# Varying an antibody Fv against a T9SS type A sorting domain-containing protein

The target is a T9SS type A sorting domain-containing protein from Bacteroidales.

Target sequence: MENQTTTSCFSVFPNPATNNIRIASPVRISKAHIVNTEGQIVKTMIVNDYNLEMNAKNLISGLYILQIYVSSELFIQRIIILN

Starting Fv, numbered sequentially along each chain: VH: DVQLQESGPSLVKPSQTLSLTCSVTGDSVTSDYWSWIRKFPGNRLEYMGYVDDDGITYYNPSLKSRISITRDTSKNQYYLDLNSVTTEDTATYYCANLNKAYWGQGTLVTVSA VL: DIVLTQSPATLSVTPGNSVSLSCRASQSVLFLLHWYQQKSHESPRLLIKAASILESGIPSRFSGSGSGTDFTLSINSVETEDFGMYFCQQSLGEPPTFGGGTKLEIK

The predicted pose of the binder on its target:
């Protein structure tokens, strides 16, 4: 029973990001993906925590989609990487 | 030049474990995402799961208690084990890397008594 | 799961004419929608990635458009080698899912 209103307070920072992307959540995050503009998954992290830090150091500068999973529910954030 | 080749039995009895191997040449199973996908009679495709460069796996919840995906980095292979099969698991099984658009030729596995 | 509904199920076309194939998602998949071709006895072949990006080596008569829930694969001036099955696939949700396919056949 999840929707955008219950998870709209994810904090994803910094944006633009350089080395790391930090995600702070009011609910436990189970997994996150970073996906590029061609639809390829370039990073995956499995966690069980309210806070997550993802390494973006080797990602090419550009627009990415951050997929954040809470249980089986998926939430999306757009991020800019500057490397 | 990258090639993926499925191998394993073409006939499996109900309740047994279906075990398949994907042999990869021209790329490394220690990089990127390596998947299993199956196509049922009637052309329905189902994503089964992956193993990634860190060895993290994902399994489709429809298969979660029955599926295992593993790899052997020294042989550059990755594997599918599907437990407790029924005739509904009859399908053509593909190994694939969706990021790079690599697909094996597919292997038909029939589950019947 | 995100359901992808393809239409029509079968499309008959005379070579030289153009066609459009539809894929509709049960919820937004943003731009994360991909198109595959599968001919008899062959593996799927990626045609279009991320809604509109033509895969390397694919003829330019293929193109894709759309975003969110509604997507179209267009084939301009269909050639005889184009007949076969066409599938859409979304990669936003887990599991990734495929549409039921459109059979393109020569009239």
């Amino acid at each position: 029973m999840e929707n955008q209103t219950t998870t709209s307070c994810f904090s994803v920072f910094p944006n633009p990001a350089t080395n790391n992307i930090r995600i702070a959540s009011p609910v436990r995050i189970s997994k996150a993906h970073i996906v590029n503009t061609e639809g390829q998954i370039v990073k995956t992290m499995i966690v069980n925590d309210y806070n997550l830090e993802m390494n973006a150091k080797n990602l090419i500068s550009g627009l990415y989609i951050l997929q954040i999973y809470v249980s089986s529910e998926l939430f999306i954030q757009r991020i800019i990487i500057l490397n | 030049d990258v090639q993926l080749q499925e191998s394993g039995p073409s006939l499996v009895k109900p309740s047994q474990t279906l075990s398949l191997t994907c042999s990869v040449t021209g790329d490394s199973v220690t990089s990127d995402y390596w998947s299993w996908i199956r196509k049922f009679p009637g052309n329905r495709l189902e994503y089964m799961g992956y193993v990634d460069d860190d060895g993290i796996t994902y399994y489709n919840p429809s298969l979660k208690s029955r599926i295992s995906i593993t790899r052997d980095t020294s042989k550059n292979q990755y594997y599918l084990d599907l437990n407790s099969v029924t005739t509904e698991d009859t399908a053509t099984y593909y190994c694939a890397n969706l990021n790079k658009a690599y697909w094996g030729q597919g292997t038909l596995v029939t589950v019947s008594a | 799961d995100i359901v992808l509904t393809q239409s029509p199920a079968t499309l008959s076309v005379t070579p030289g004419n153009s066609v459009s194939l539809s894929c509709r998602a049960s919820q937004s998949v943003l731009f994360l929608l991909h198109w595959y071709q599968q001919k008899s006895h062959e593996s799927p072949r990626l045609l279009i990635k991320a809604a509109s990006i033509l895969e390397s080596g694919i003829p330019s008569r293929f193109s894709g458009s759309g975003s969110g829930t509604d997507f179209t694969l267009s084939i301009n001036s269909v050639e005889t080698e184009d007949f076969g099955m066409y599938f859409c696939q979304q990669s936003l949700g887990e599991p990734p899912t495929f549409g039921g396919g459109t059979k393109l056949e020569i009239k």

All structures and outcomes here are computed predictions, untested by experiment.

## Light-chain L30M

With L30M installed, the Fv is predicted to bind about as well as the starting design, which remains the current lead. In CDR-L1, Leu30 only grazes target Ile65 and Ile76. The flexible methionine settles against Ile76, but this hydrophobic contact brings no evident benefit.

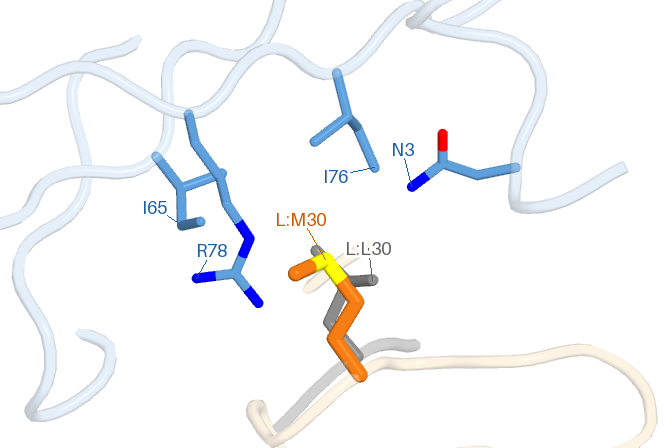
Light-chain L30M, with the old side chain gray, the new one orange, and target Asn3, Ile65, Ile76 and Arg78 blue. Each close-up shows one of several predicted models, with close polar atoms joined by dashes; the text goes by what most predictions agree on, which may be fewer bonds.

## Light-chain E94I

The prediction for E94I is impaired binding, so Glu94 stays. This CDR-L3 glutamate forms a salt bridge with target Lys31, hydrogen-bonds to His33 and rests against Tyr69. The variant cannot be placed reliably on the target, plausibly because isoleucine can supply neither polar interaction.

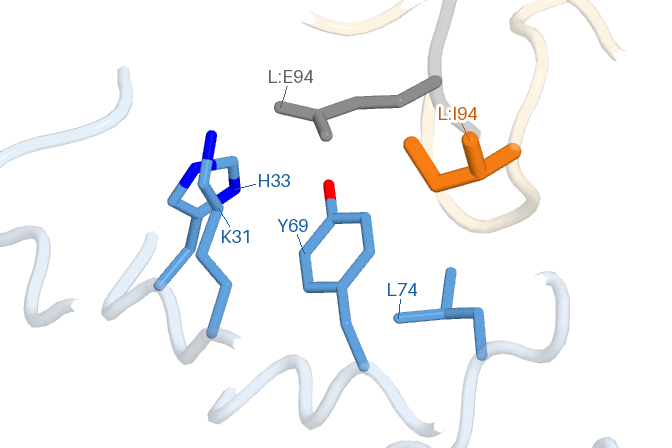
Light-chain E94I beside target Lys31, His33, Tyr69 and Leu74.

## Heavy-chain Y33L

The Y33L variant is expected to bind far less avidly than the current lead and is dropped. Tyr33, in CDR-H1, lies against target Ile41 and Thr44 and hydrogen-bonds to both the side chain and backbone of Thr44. The variant's binding geometry is uncertain, but leucine lacks the ring and hydroxyl that probably anchor this loop.

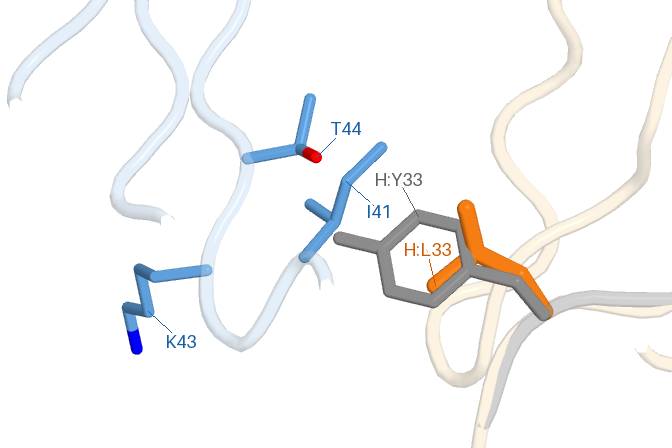
Heavy-chain Y33L, overlaid on the earlier design's pose, with target Ile41, Lys43 and Thr44.

## Light-chain L30F

Predicted affinity after L30F is essentially unchanged, and Leu30 stays. Phenylalanine packs against target Ile76 and Arg78, whereas leucine only brushes Ile65 and Ile76. As with methionine, extra packing here seems to count for little.

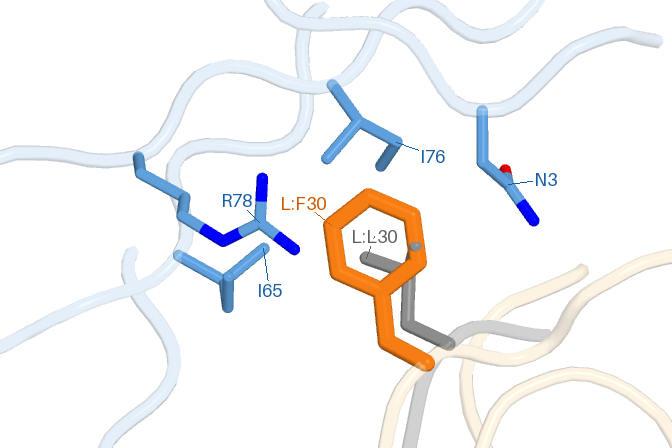
Light-chain L30F near target Ile65, Ile76 and Arg78.

## Light-chain G93R

With G93R in place, the Fv is modelled as a superior binder and becomes the current lead. Gly93, in CDR-L3, scarcely reaches target Leu74. Arginine packs against that leucine and hydrogen-bonds to the backbone of target Ser72, while light-chain Glu94 gains a backbone hydrogen bond to target Tyr69. These gains apparently outweigh a cost at heavy-chain Tyr33, which loses its packing against target Thr44 and its bond to that residue's backbone.

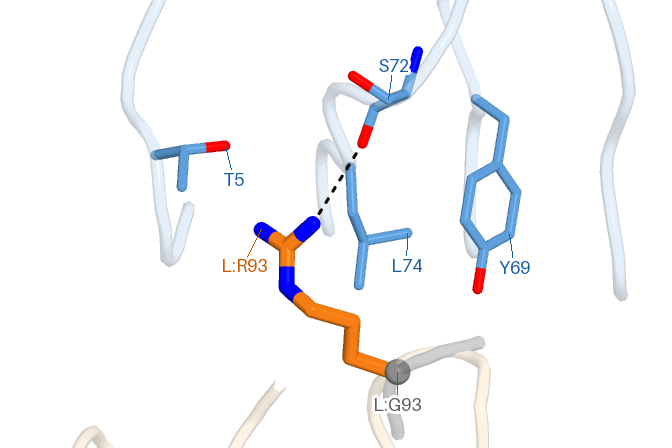
Light-chain G93R with target Tyr69, Ser72 and Leu74.

## Heavy-chain Y50R/light-chain L92A

Modelling of Y50R/L92A indicates severely impaired binding, and neither substitution is kept. Heavy-chain Tyr50, in CDR-H2, skims target Lys31 and His33. Light-chain Leu92, in CDR-L3, contacts target Ile76 and hydrogen-bonds through its backbone to Gln67. No dependable arrangement emerges for the variant. Arginine may be repelled by Lys31, and alanine may leave Ile76 uncovered, but the two effects cannot be separated.

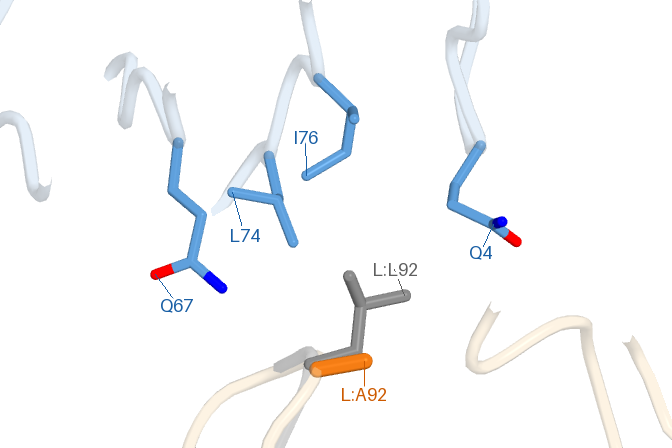
Light-chain L92A, superimposed on the earlier design's pose, with target Gln67, Leu74 and Ile76.

## Light-chain K49L

The K49L variant is predicted to bind much less tightly than the current lead, so Lys49 remains. Although a framework residue, it lies against target Glu38 and forms a salt bridge with it. With leucine, the placement of the Fv is uncertain, suggesting that this charge pair helps position it.

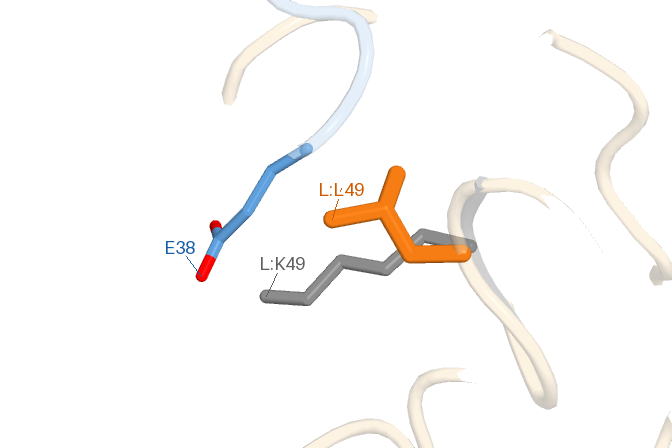
Light-chain K49L, laid onto the earlier design's pose, with target Glu38.

## Heavy-chain Y33P/light-chain L30I

Computed affinity after Y33P/L30I is reduced, and the pair is set aside. Heavy-chain Pro33 makes no lasting target contact, giving up tyrosine's packing against Ile41 and hydrogen bond to Thr44. Light-chain Ile30 fits more closely against target Ile76 than leucine does, and light-chain Leu32 gains contact with target Val35. Given the Y33L result, losing tyrosine is the likelier cause, though neither substitution is tested alone.

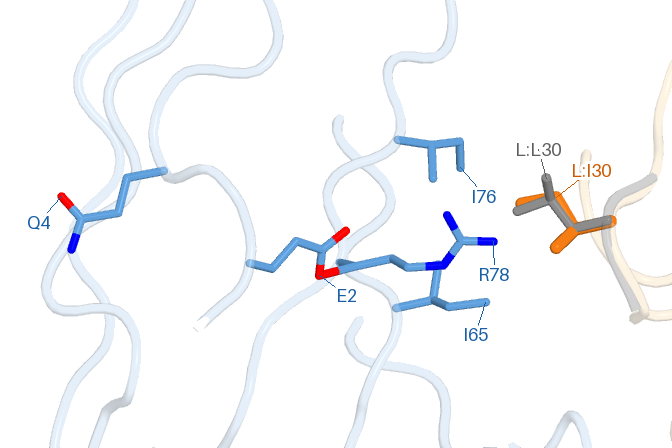
Light-chain L30I near target Ile65, Ile76 and Arg78.

## Light-chain S91L/R93D

With S91L/R93D installed, the Fv is expected to be a better binder, and this variant becomes the current lead. In CDR-L3, Ser91 has only glancing contact with target Gly39 and Gln67, whereas Leu91 hydrogen-bonds to Gln67 through its backbone. Asp93 keeps the packing against target Leu74 and trades arginine's bond to the Ser72 backbone for one to Tyr69. Heavy-chain Tyr33 also recovers its bond to the backbone of target Thr44. The loop may sit better on the target's strands, but neither substitution can be credited separately.

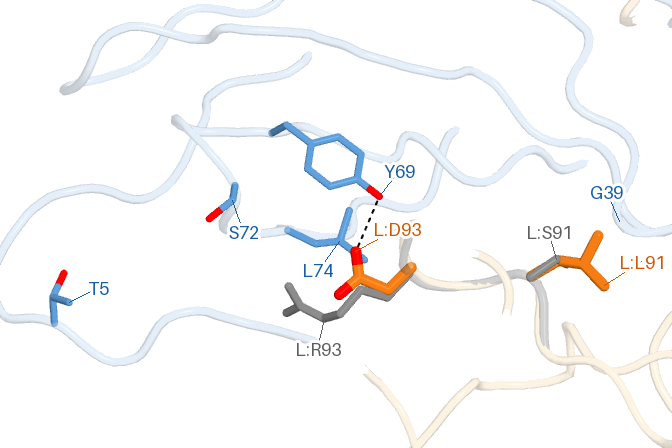
Light-chain S91L/R93D with target Gly39, Tyr69, Ser72 and Leu74.

## Heavy-chain D52S

The prediction for D52S is improved binding, making this variant the current lead. Asp52, in CDR-H2, only brushes target Thr44, and serine has no persistent target contact. The new contact appears nearby, where heavy-chain Ile56 now packs against Thr44. A smaller, uncharged residue may let the loop settle closer.

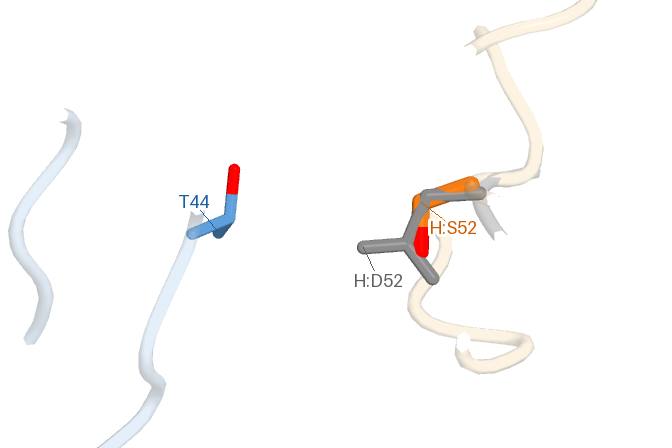
Heavy-chain D52S beside target Thr44.

## Light-chain L30Y

The L30Y variant is expected to bind less avidly than the current lead and is not kept. Leu30 now lightly touches target Ile65, Ile76 and Arg78, and tyrosine makes similarly faint contact with Thr5 and Ile76. These contacts do not explain the decline. Since phenylalanine is tolerated in the starting design, the added hydroxyl or the changed surroundings may be responsible.

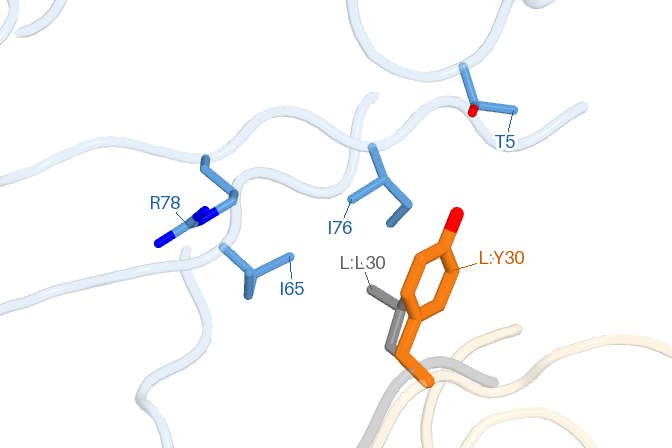
Light-chain L30Y with target Thr5, Ile65, Ile76 and Arg78.

## Heavy-chain Y33R

Predicted affinity after Y33R is sharply reduced, so Tyr33 stays. Arginine still contacts target Ile41 and hydrogen-bonds to Thr44, but loses the packing against Thr44 and the bond to its backbone. Heavy-chain Ile56 also loses its packing there. A flexible, charged side chain seems a poor stand-in for the rigid ring.

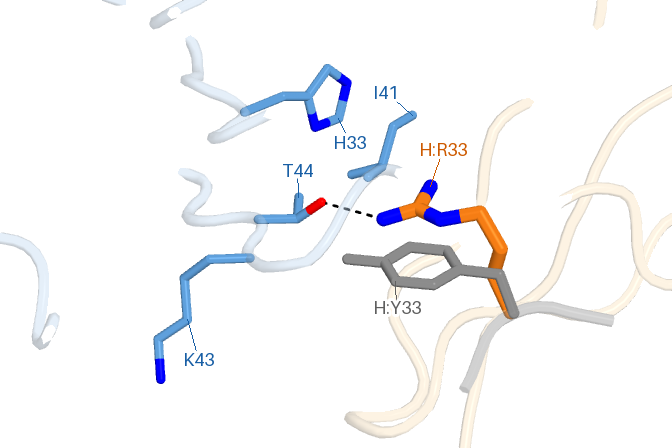
Heavy-chain Y33R with target His33, Ile41, Lys43 and Thr44.

## Heavy-chain D32L

Carrying D32L, the Fv is modelled as a far inferior binder, and the current lead stands. Asp32, in CDR-H1, just grazes target Ile41, while leucine holds no stable target contact. Neighbouring heavy-chain Tyr33 stops packing against target Thr44. Direct contacts hardly account for so large a drop, so aspartate may be supporting the loop's shape.

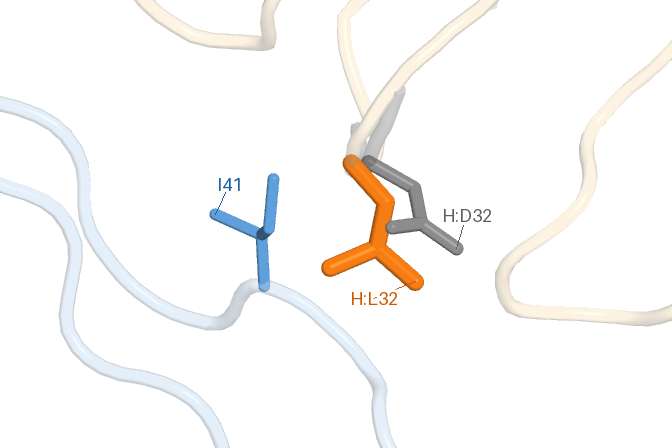
Heavy-chain D32L beside target Ile41.

## Heavy-chain N99W

Modelling of N99W points to greatly impaired binding, and Asn99 is retained. This CDR-H3 residue rests against target Gln40, bonds to it through its own backbone, and hydrogen-bonds to the backbone of target Ile41. The variant has no trustworthy pose, perhaps because tryptophan is too bulky for this close polar fit.

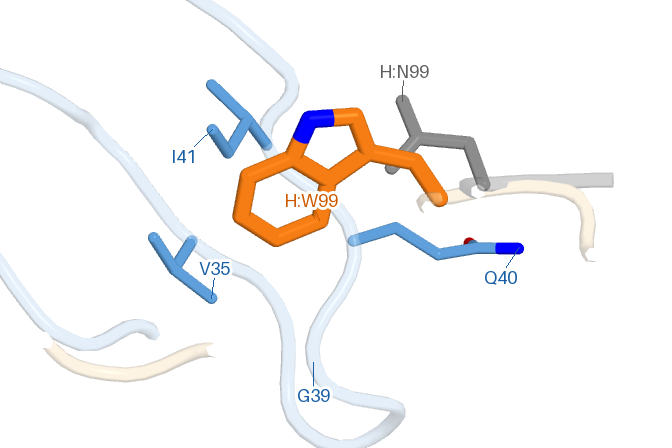
Heavy-chain N99W, overlaid on the earlier design's pose, with target Val35, Gly39, Gln40 and Ile41.

## Heavy-chain Y33L on the current lead

In this background, the Y33L variant is predicted to bind less avidly than the current lead and is again dropped. Leucine preserves packing against target Ile41 but loses all of tyrosine's interactions with Thr44. Hydrophobic contact alone appears insufficient here.

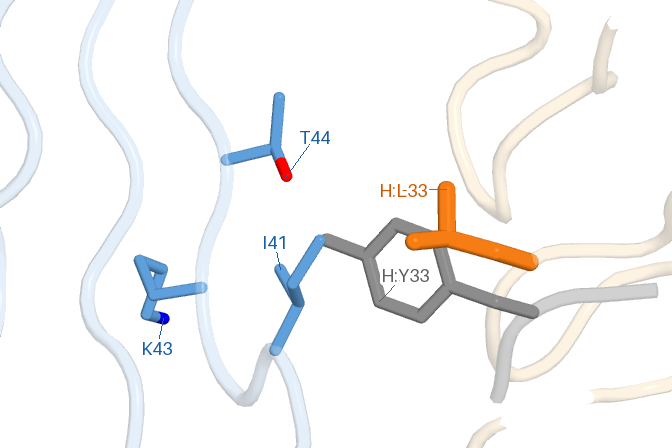
Heavy-chain Y33L with target Ile41, Lys43 and Thr44.

## Heavy-chain D52S with light-chain S91L/G93D

The best design overall carries these substitutions, with light-chain Asp93 reached by way of arginine. It is predicted to bind far better than the starting Fv, and its interface is modelled with confidence.

Final sequence: VH: DVQLQESGPSLVKPSQTLSLTCSVTGDSVTSDYWSWIRKFPGNRLEYMGYVSDDGITYYNPSLKSRISITRDTSKNQYYLDLNSVTTEDTATYYCANLNKAYWGQGTLVTVSA VL: DIVLTQSPATLSVTPGNSVSLSCRASQSVLFLLHWYQQKSHESPRLLIKAASILESGIPSRFSGSGSGTDFTLSINSVETEDFGMYFCQQLLDEPPTFGGGTKLEIK

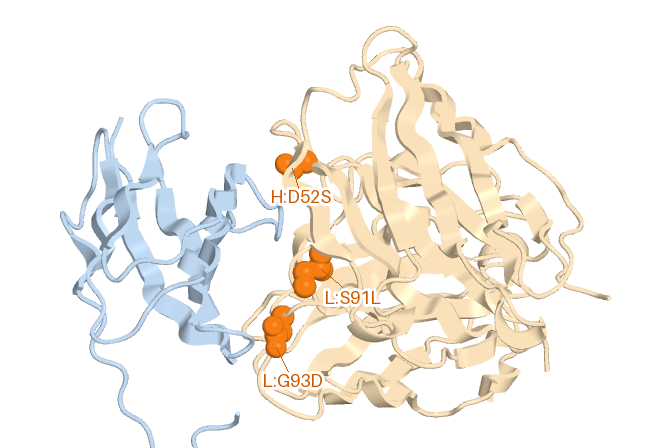
The whole final complex, with the target pale blue, the binder pale orange and the side chains that differ from the start as orange spheres.

## What this target wants from a binder

On the heavy chain, the predictions favor a ring and hydroxyl at Tyr33 and a compact polar residue at Asn99, together engaging target Gln40, Ile41 and Thr44. They also favor keeping Asp32 and placing a small, neutral serine at position 52, with hydrophobic Ile56 covering target Thr44 and Ile46.

On the light chain, they favor complementary charges: Lys49 for target Glu38, and Glu94 for target Lys31. In the preferred CDR-L3, Leu91 and Leu92 offer backbone bonds to target Gln67, and position 93 has a side chain that both packs against target Leu74 and makes a hydrogen bond.

The predictions disfavor replacing heavy-chain Tyr33, putting tryptophan at heavy-chain position 99, or swapping either salt-bridging residue for a hydrophobic one. Larger side chains at light-chain position 30 bring no predicted gain.